# Designing a minibinder against a TrfB repressor domain protein

An exposed β-strand offers backbone hydrogen bonds, but a binder must also suit the greasy and charged side chains around it. This is the problem posed by the TrfB transcriptional repressor protein domain-containing protein from Gammaproteobacteria, whose site combines strand, helices and loops. All structures and outcomes here are computed predictions, untested by experiment.

Target: MAQKNRITEAEWTQLLPHMATLAHITTDIGYSVLVKGEKASDVAARVGRSKQNISSTAKRIWDLYQNTTLHTEDGEALQLVQVWIPEKLAKKVLAEAAKYSVNKNTVAE

Starting 65-residue binder: MKLIKVSLLIGLRPDKKGRYPVQIVFIDEKGRMIAYFNNPALRPKKRPKNKKDALEYLIELAKRQ

Predicted complex (target, then binder):
């Protein structure tokens, strides 16, 4: 029985910053195959690409996952908690969090 | 009213200052990361264990504005 390569939702969330430069279709394929566990043939049919393309795309993300140290301090698993919040609240949280970011100070209208 | 998904990745053990490591990821409706923060200044003293705790934590951060 072949073991299917899988990534948990928590691990995927940690990978998101490392995939910022990847095309949306690339990350969409990776999520479908590796996180949701969809068959490559089903994803291929849905997005209009060959099964080989889907499999190689998923492998690119699997290799990224294997080569990225998903940090759990001292090897401890991270707990994932997800909530949906109003955009108004999200903007306030973003404003507070940005005070401690090493982000550039570029402000656009 | 538009909703934004916030994912908290929370450490299970506190750091040396008694605060829990936390990463805050903002995600749009298409599943794309809008913003990401991982700074010790954001670490809560109470570990957010569920959605209610997570919401309280986010509201407390927003109040500092």

Each mutant is made from the running best and compared with it. Changed residues belong to the binder, and the partners they contact belong to the target.

## 1. L9I/R32G/R64H

L9, on the first strand, touches target A10, T13, Q14 and L80. Loop residue R32 hydrogen-bonds to H24, and helical R64 lies against E96. Predicted stability is about unchanged, so the starting design stays. I9 trades A10 and L80 for L78, H64 still meets E96, and G32 loses H24, suggesting that this hydrogen bond is dispensable.

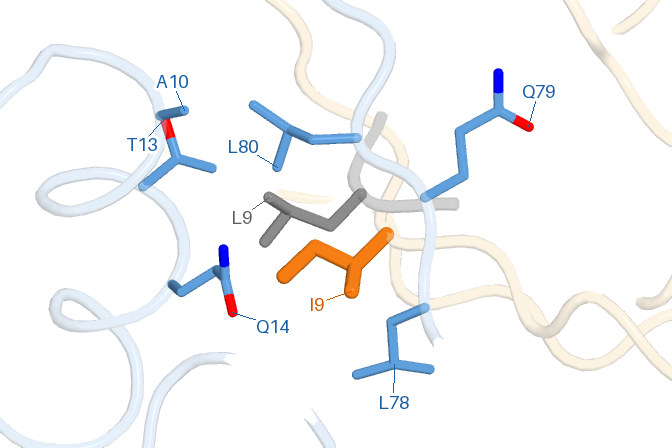
L9I with target A10, T13, Q14 and L78–L80; close-ups show the old side chain gray, the new orange and target residues blue. Throughout, dashed lines are the polar contacts of just the one model drawn; the text goes by what most predictions agree on, which may be fewer bonds.

## 2. I4E/L42V

I4 pairs its backbone with target I85 and touches E87 and A90, while loop residue L42 covers A97 and Y100. The mutant is predicted to destabilize the complex. E4 keeps the pairing but brings a like charge near E87. The shorter V42 loses both partners, and binder N39 also leaves Y100. Repulsion or lost packing could each be responsible.

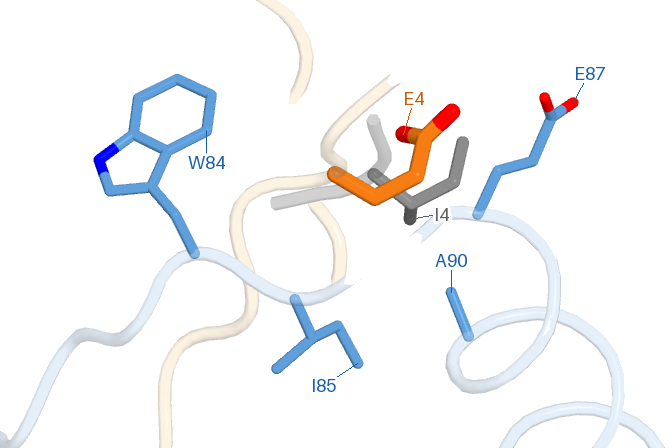
I4E with target W84, I85, E87 and A90.

## 3. Q23E/A35G

Q23, on the second strand, grazes target L78; A35, on the third, grazes L94. The pair has no clear effect on predicted stability and is set aside. E23 only brushes Q14, P17 and H71, and G35 remains marginal, so probably little is gained or lost.

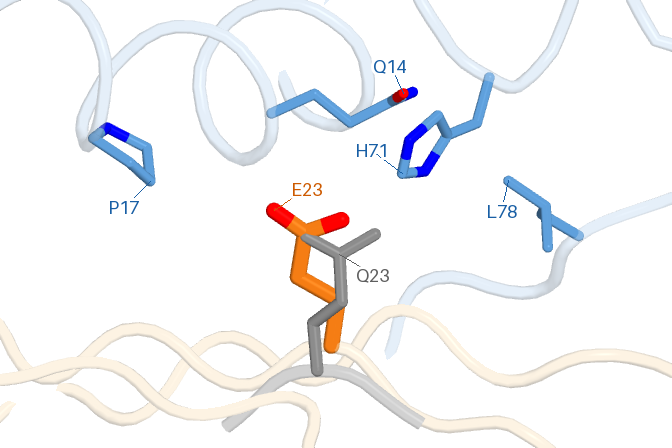
Q23E with target Q14, P17, H71 and L78.

## 4. Q23E/R32K

The change at Q23, near target L78, now accompanies replacement of the arginine bonded to H24. Predicted stability again holds level, and neither change is kept. E23 skims Q14, while K32 skims A20 and L22. Losing the H24 bond once more appears tolerable.

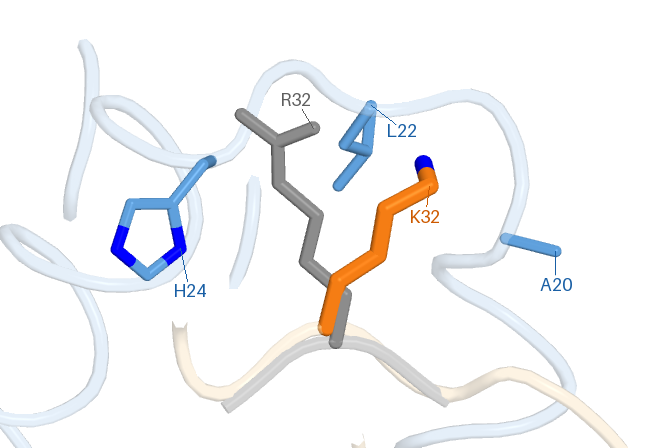
R32K with target A20, L22 and H24.

## 5. V6T/Y36V/A62Y

V6 pairs with target V83 and touches I85, Y36 on the third strand rests on P17, and helical A62 meets K92. Together the changes are predicted to destabilize the complex. T6 keeps the pairing but puts a hydroxyl among nonpolar side chains, V36 loses P17, and Y62 adds L89. The first two are plausible costs, though neither is isolated.

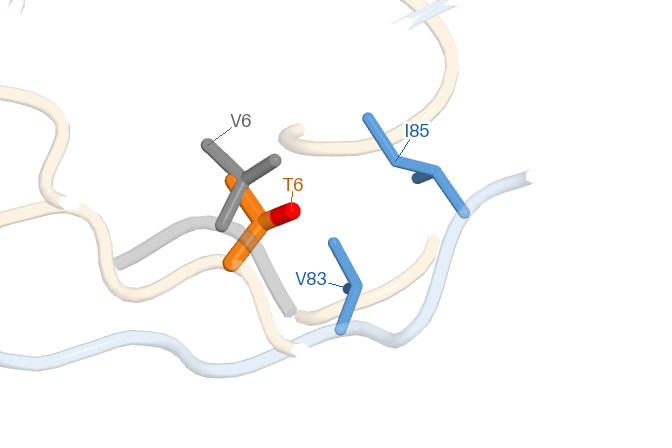
V6T with target V83 and I85.

## 6. I10T/L12K/R32K

I10 pairs with target Q79 and touches V81. In the following loop, L12 brushes E76, A77 and Q79, while R32 bonds to H24. This mutant is predicted to stabilize the complex and becomes the running best.

T10 keeps the pairing but releases V81. The backbones of binder K12 and R13 now hydrogen-bond to target E73, and R13 moves its salt bridge from E76 to D74. A more polar, positive segment probably suits this acidic target loop. R32K, part of a neutral pair earlier, seems the less likely contributor.

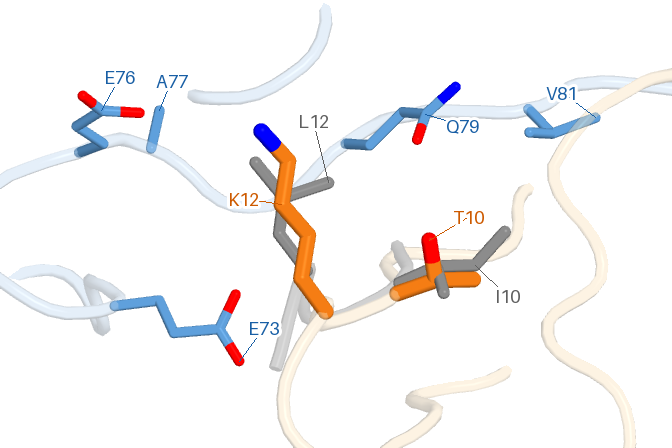
I10T/L12K with target E73, E76, A77, Q79 and V81.

## 7. K5R/L8R/I27K

On the first strand, K5 lies against target W84 and L8 pairs with V81; on the second, I27 touches L16. Severe destabilization is predicted, and the mutant cannot be placed reliably on the target. Replacing two hydrophobic strand residues with charged ones may disrupt the fold or the interface, but there are no dependable contacts to tell which.

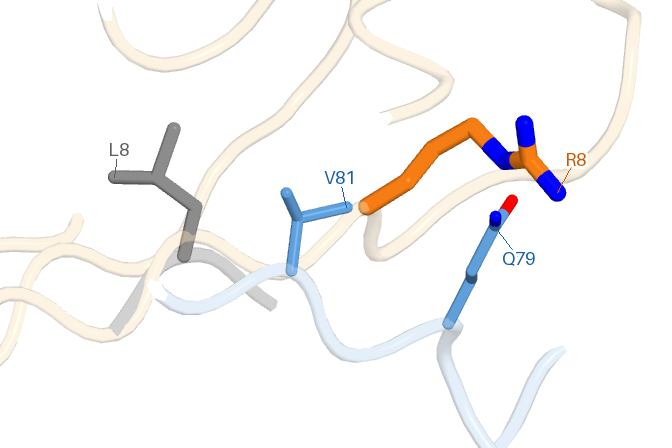
L8R, laid onto the earlier design's pose, with target Q79 and V81.

## 8. K5E/R13F/K49I

K5 touches target W84, R13 engages E73 and D74, and loop residue K49 bonds through its backbone to Q79. The changes are predicted to destabilize the complex. E5 gains a hydrogen bond to Q82 and I49 retains Q79. However, F13 rests against D74 and E76 without a salt bridge, and both backbone bonds to E73 disappear. Removing positive charge beside the acidic loop is a likely cost.

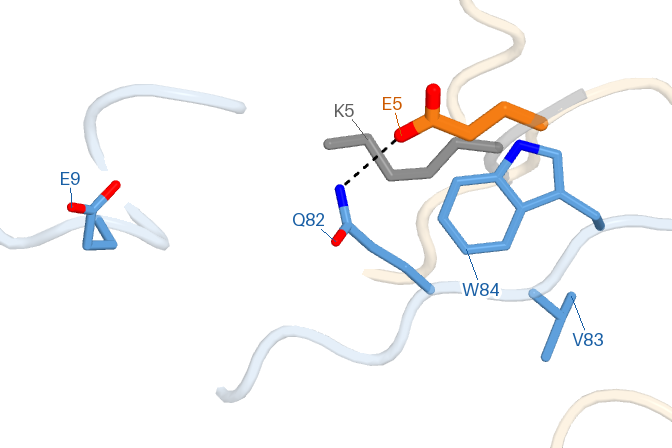
K5E with target E9, Q82, V83 and W84.

## 9. F37Y/L55M

F37, on the third strand, covers target L94, A97, A98 and S101, while helical L55 grazes I85 and L89. Predicted stability scarcely moves, and the running best stands. Y37 keeps the same partners, presumably because the ring is preserved. M55 settles against V83 and I85 without evident benefit.

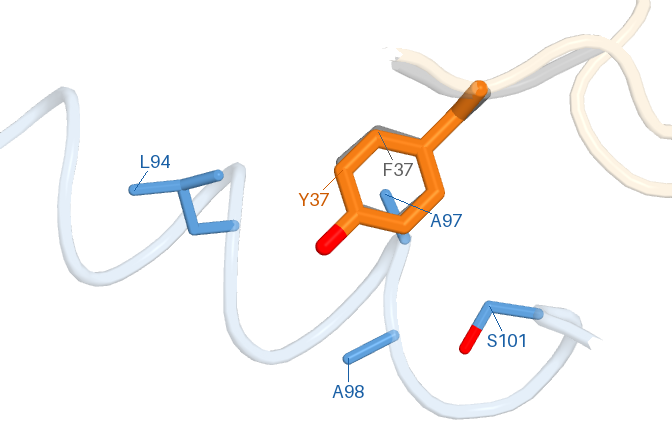
F37Y with target L94, A97, A98 and S101.

## 10. L42I/R64Q

L42 touches target A97 and Y100, and R64 forms a salt bridge with E96 in the running best. These changes are predicted to destabilize the complex. I42 keeps its partners, but neutral Q64 loses the bridge, and binder Q65 lets go of K92, A95 and its bond to E96. A loosened helix end may explain this, although R64H was tolerated in the first mutant.

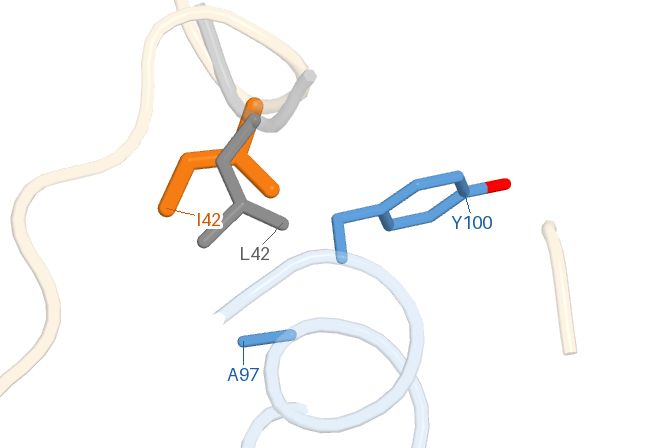
L42I with target A97 and Y100.

## 11. K17S/Q23E

Loop residue K17 has no persistent partner, and Q23 brushes target H71 and L78. The pair is predicted to stabilize the complex and is carried forward. S17 remains free, but E23 hydrogen-bonds to H71. Binder T10 gains a bond to the Q79 backbone, and the K30 backbone bonds to H24.

Q23E brought no gain in two earlier mutants, where this H71 bond was absent. It may need the remodelled loop around position 12, or K17S may contribute indirectly.

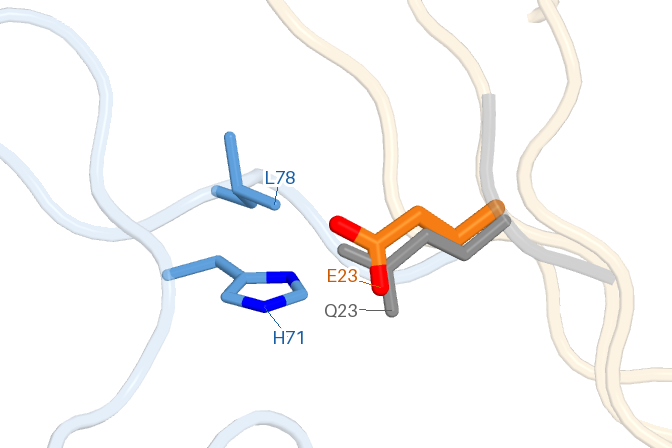
Q23E with target H71 and L78.

## 12. L9M/Q65M

L9 nestles among target A10, T13, Q14, L78 and L80. Terminal Q65 touches K92 and A95 and hydrogen-bonds to E96. The mutant is predicted to destabilize the complex strongly. M9 loses A10 and L80, while M65 loses A95 and E96 but gains a backbone bond to K99. Since I9 shed the same partners in a neutral mutant, that loss alone seems insufficient; methionine's flexibility or the missing E96 bond may matter.

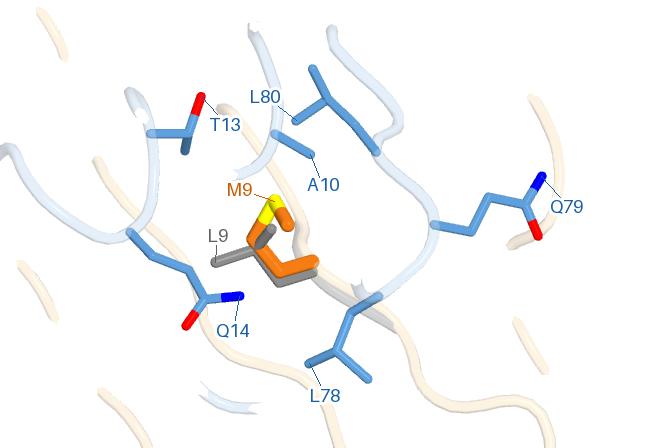
L9M with target A10, T13, Q14 and L78–L80.

## 13. T10I/K12L

T10 bonds to the backbone of target Q79, and K12 holds E73 and forms a salt bridge with E76. Restoring the original residues is predicted to destabilize the complex greatly. I10 regains V81 but has no hydroxyl for Q79, and L12 loses both acids. This supports the joint value of T10 and K12 without separating them.

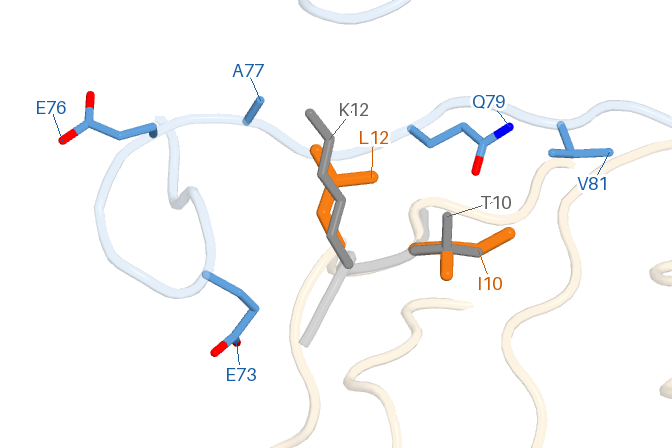
T10I/K12L with target E73, E76, A77, Q79 and V81.

## 14. L8V/T10I/M33Q

L8 pairs with target V81, T10 bonds to Q79, and loop residue M33 lies on L16 and P17. The prediction is again a large destabilization. Strand pairing survives, but polar Q33 only grazes its nonpolar partners. Binder K12 and R13 both lose E73, hinting that T10 helps position their loop.

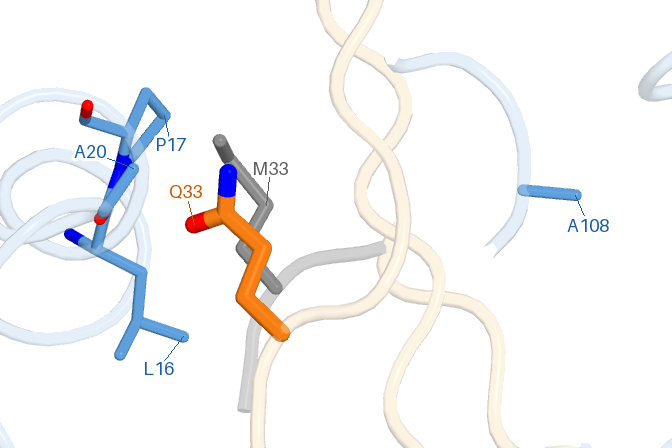
M33Q with target L16, P17, A20 and A108.

## 15. L8V/A35G

L8 pairs with target V81, and A35 brushes L94. The combination is predicted to stabilize the complex and becomes the running best. V8 and G35 keep those same contacts, which leaves the gain unexplained locally. Elsewhere, binder K5 forms a salt bridge with target E9, S7 meets T13 and V25 meets L16, although the extra T10 bond to Q79 is lost.

Valine's preference for strands may help, but neither change is isolated. The previous mutant's loss now seems more likely due to T10I or M33Q.

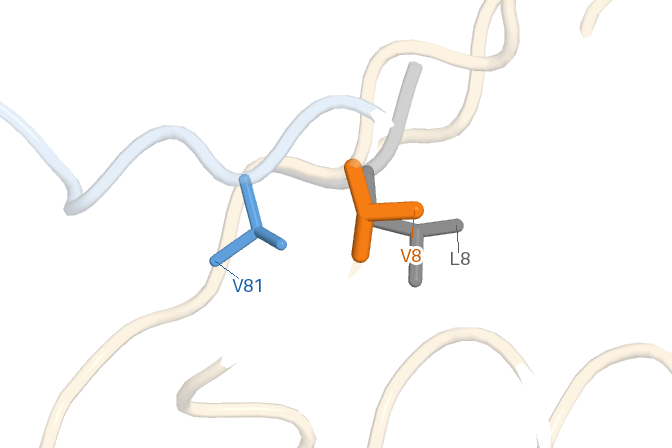
L8V with target V81.

## 16. Y36F/L58F

Y36 rests on target P17, and helical L58 touches I85 and V93. A marked destabilization of the complex is predicted. Both phenylalanines keep these partners, and F36 adds T106, so the contacts do not explain the result. Crowding at position 58 or the missing hydroxyl at 36 are possibilities.

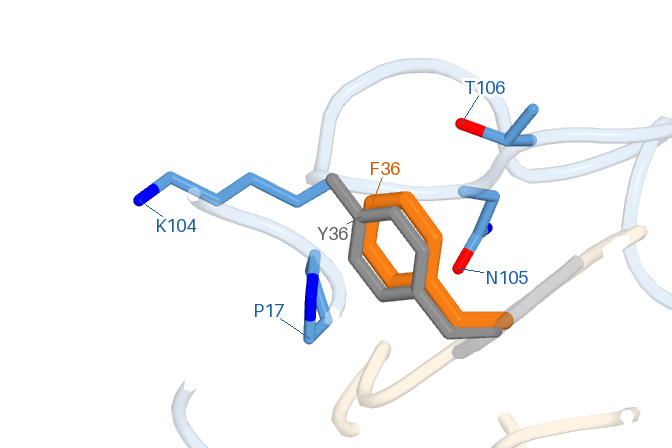
Y36F with target P17, K104, N105 and T106.

## What this target wants

The best design is mutant 15, carrying L8V/I10T/L12K/K17S/Q23E/R32K/A35G. Its modelled interface is confident, and its complex is predicted to be far more stable than the starting one.

Final binder: MKLIKVSVLTGKRPDKSGRYPVEIVFIDEKGKMIGYFNNPALRPKKRPKNKKDALEYLIELAKRQ

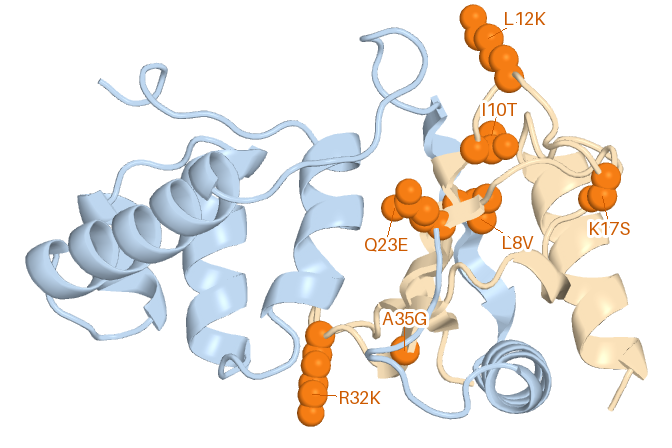
The final complex, target pale blue and binder pale orange, with side chains that differ from the start as orange spheres.

The predictions favor a strand whose positions 4, 6, 8 and 10 pair with target I85, V83, V81 and Q79, with branched nonpolar side chains at the first three. They also favor threonine at binder position 10, followed by positive K12 and R13 beside the target's acidic loop. In that setting, binder E23 can bond to target H71.

Nonpolar packing surrounds this strand. Binder L9 reaches target L78 and L80; V25, I27, M33 and Y36 cover L16 and P17; and F26, F37, L42 and L58 line the helix from A90 to Y100. Binder R64 and Q65 supply polar partners for target E96, while position 32 appears tolerant.

Although the evidence comes from combined changes, the predictions argue against an acid facing target E87, hydrophobic replacements at binder positions 10, 12 and 13, and charged or polar groups in the nonpolar patches. Even conservative changes that preserve every contact can accompany a large predicted loss.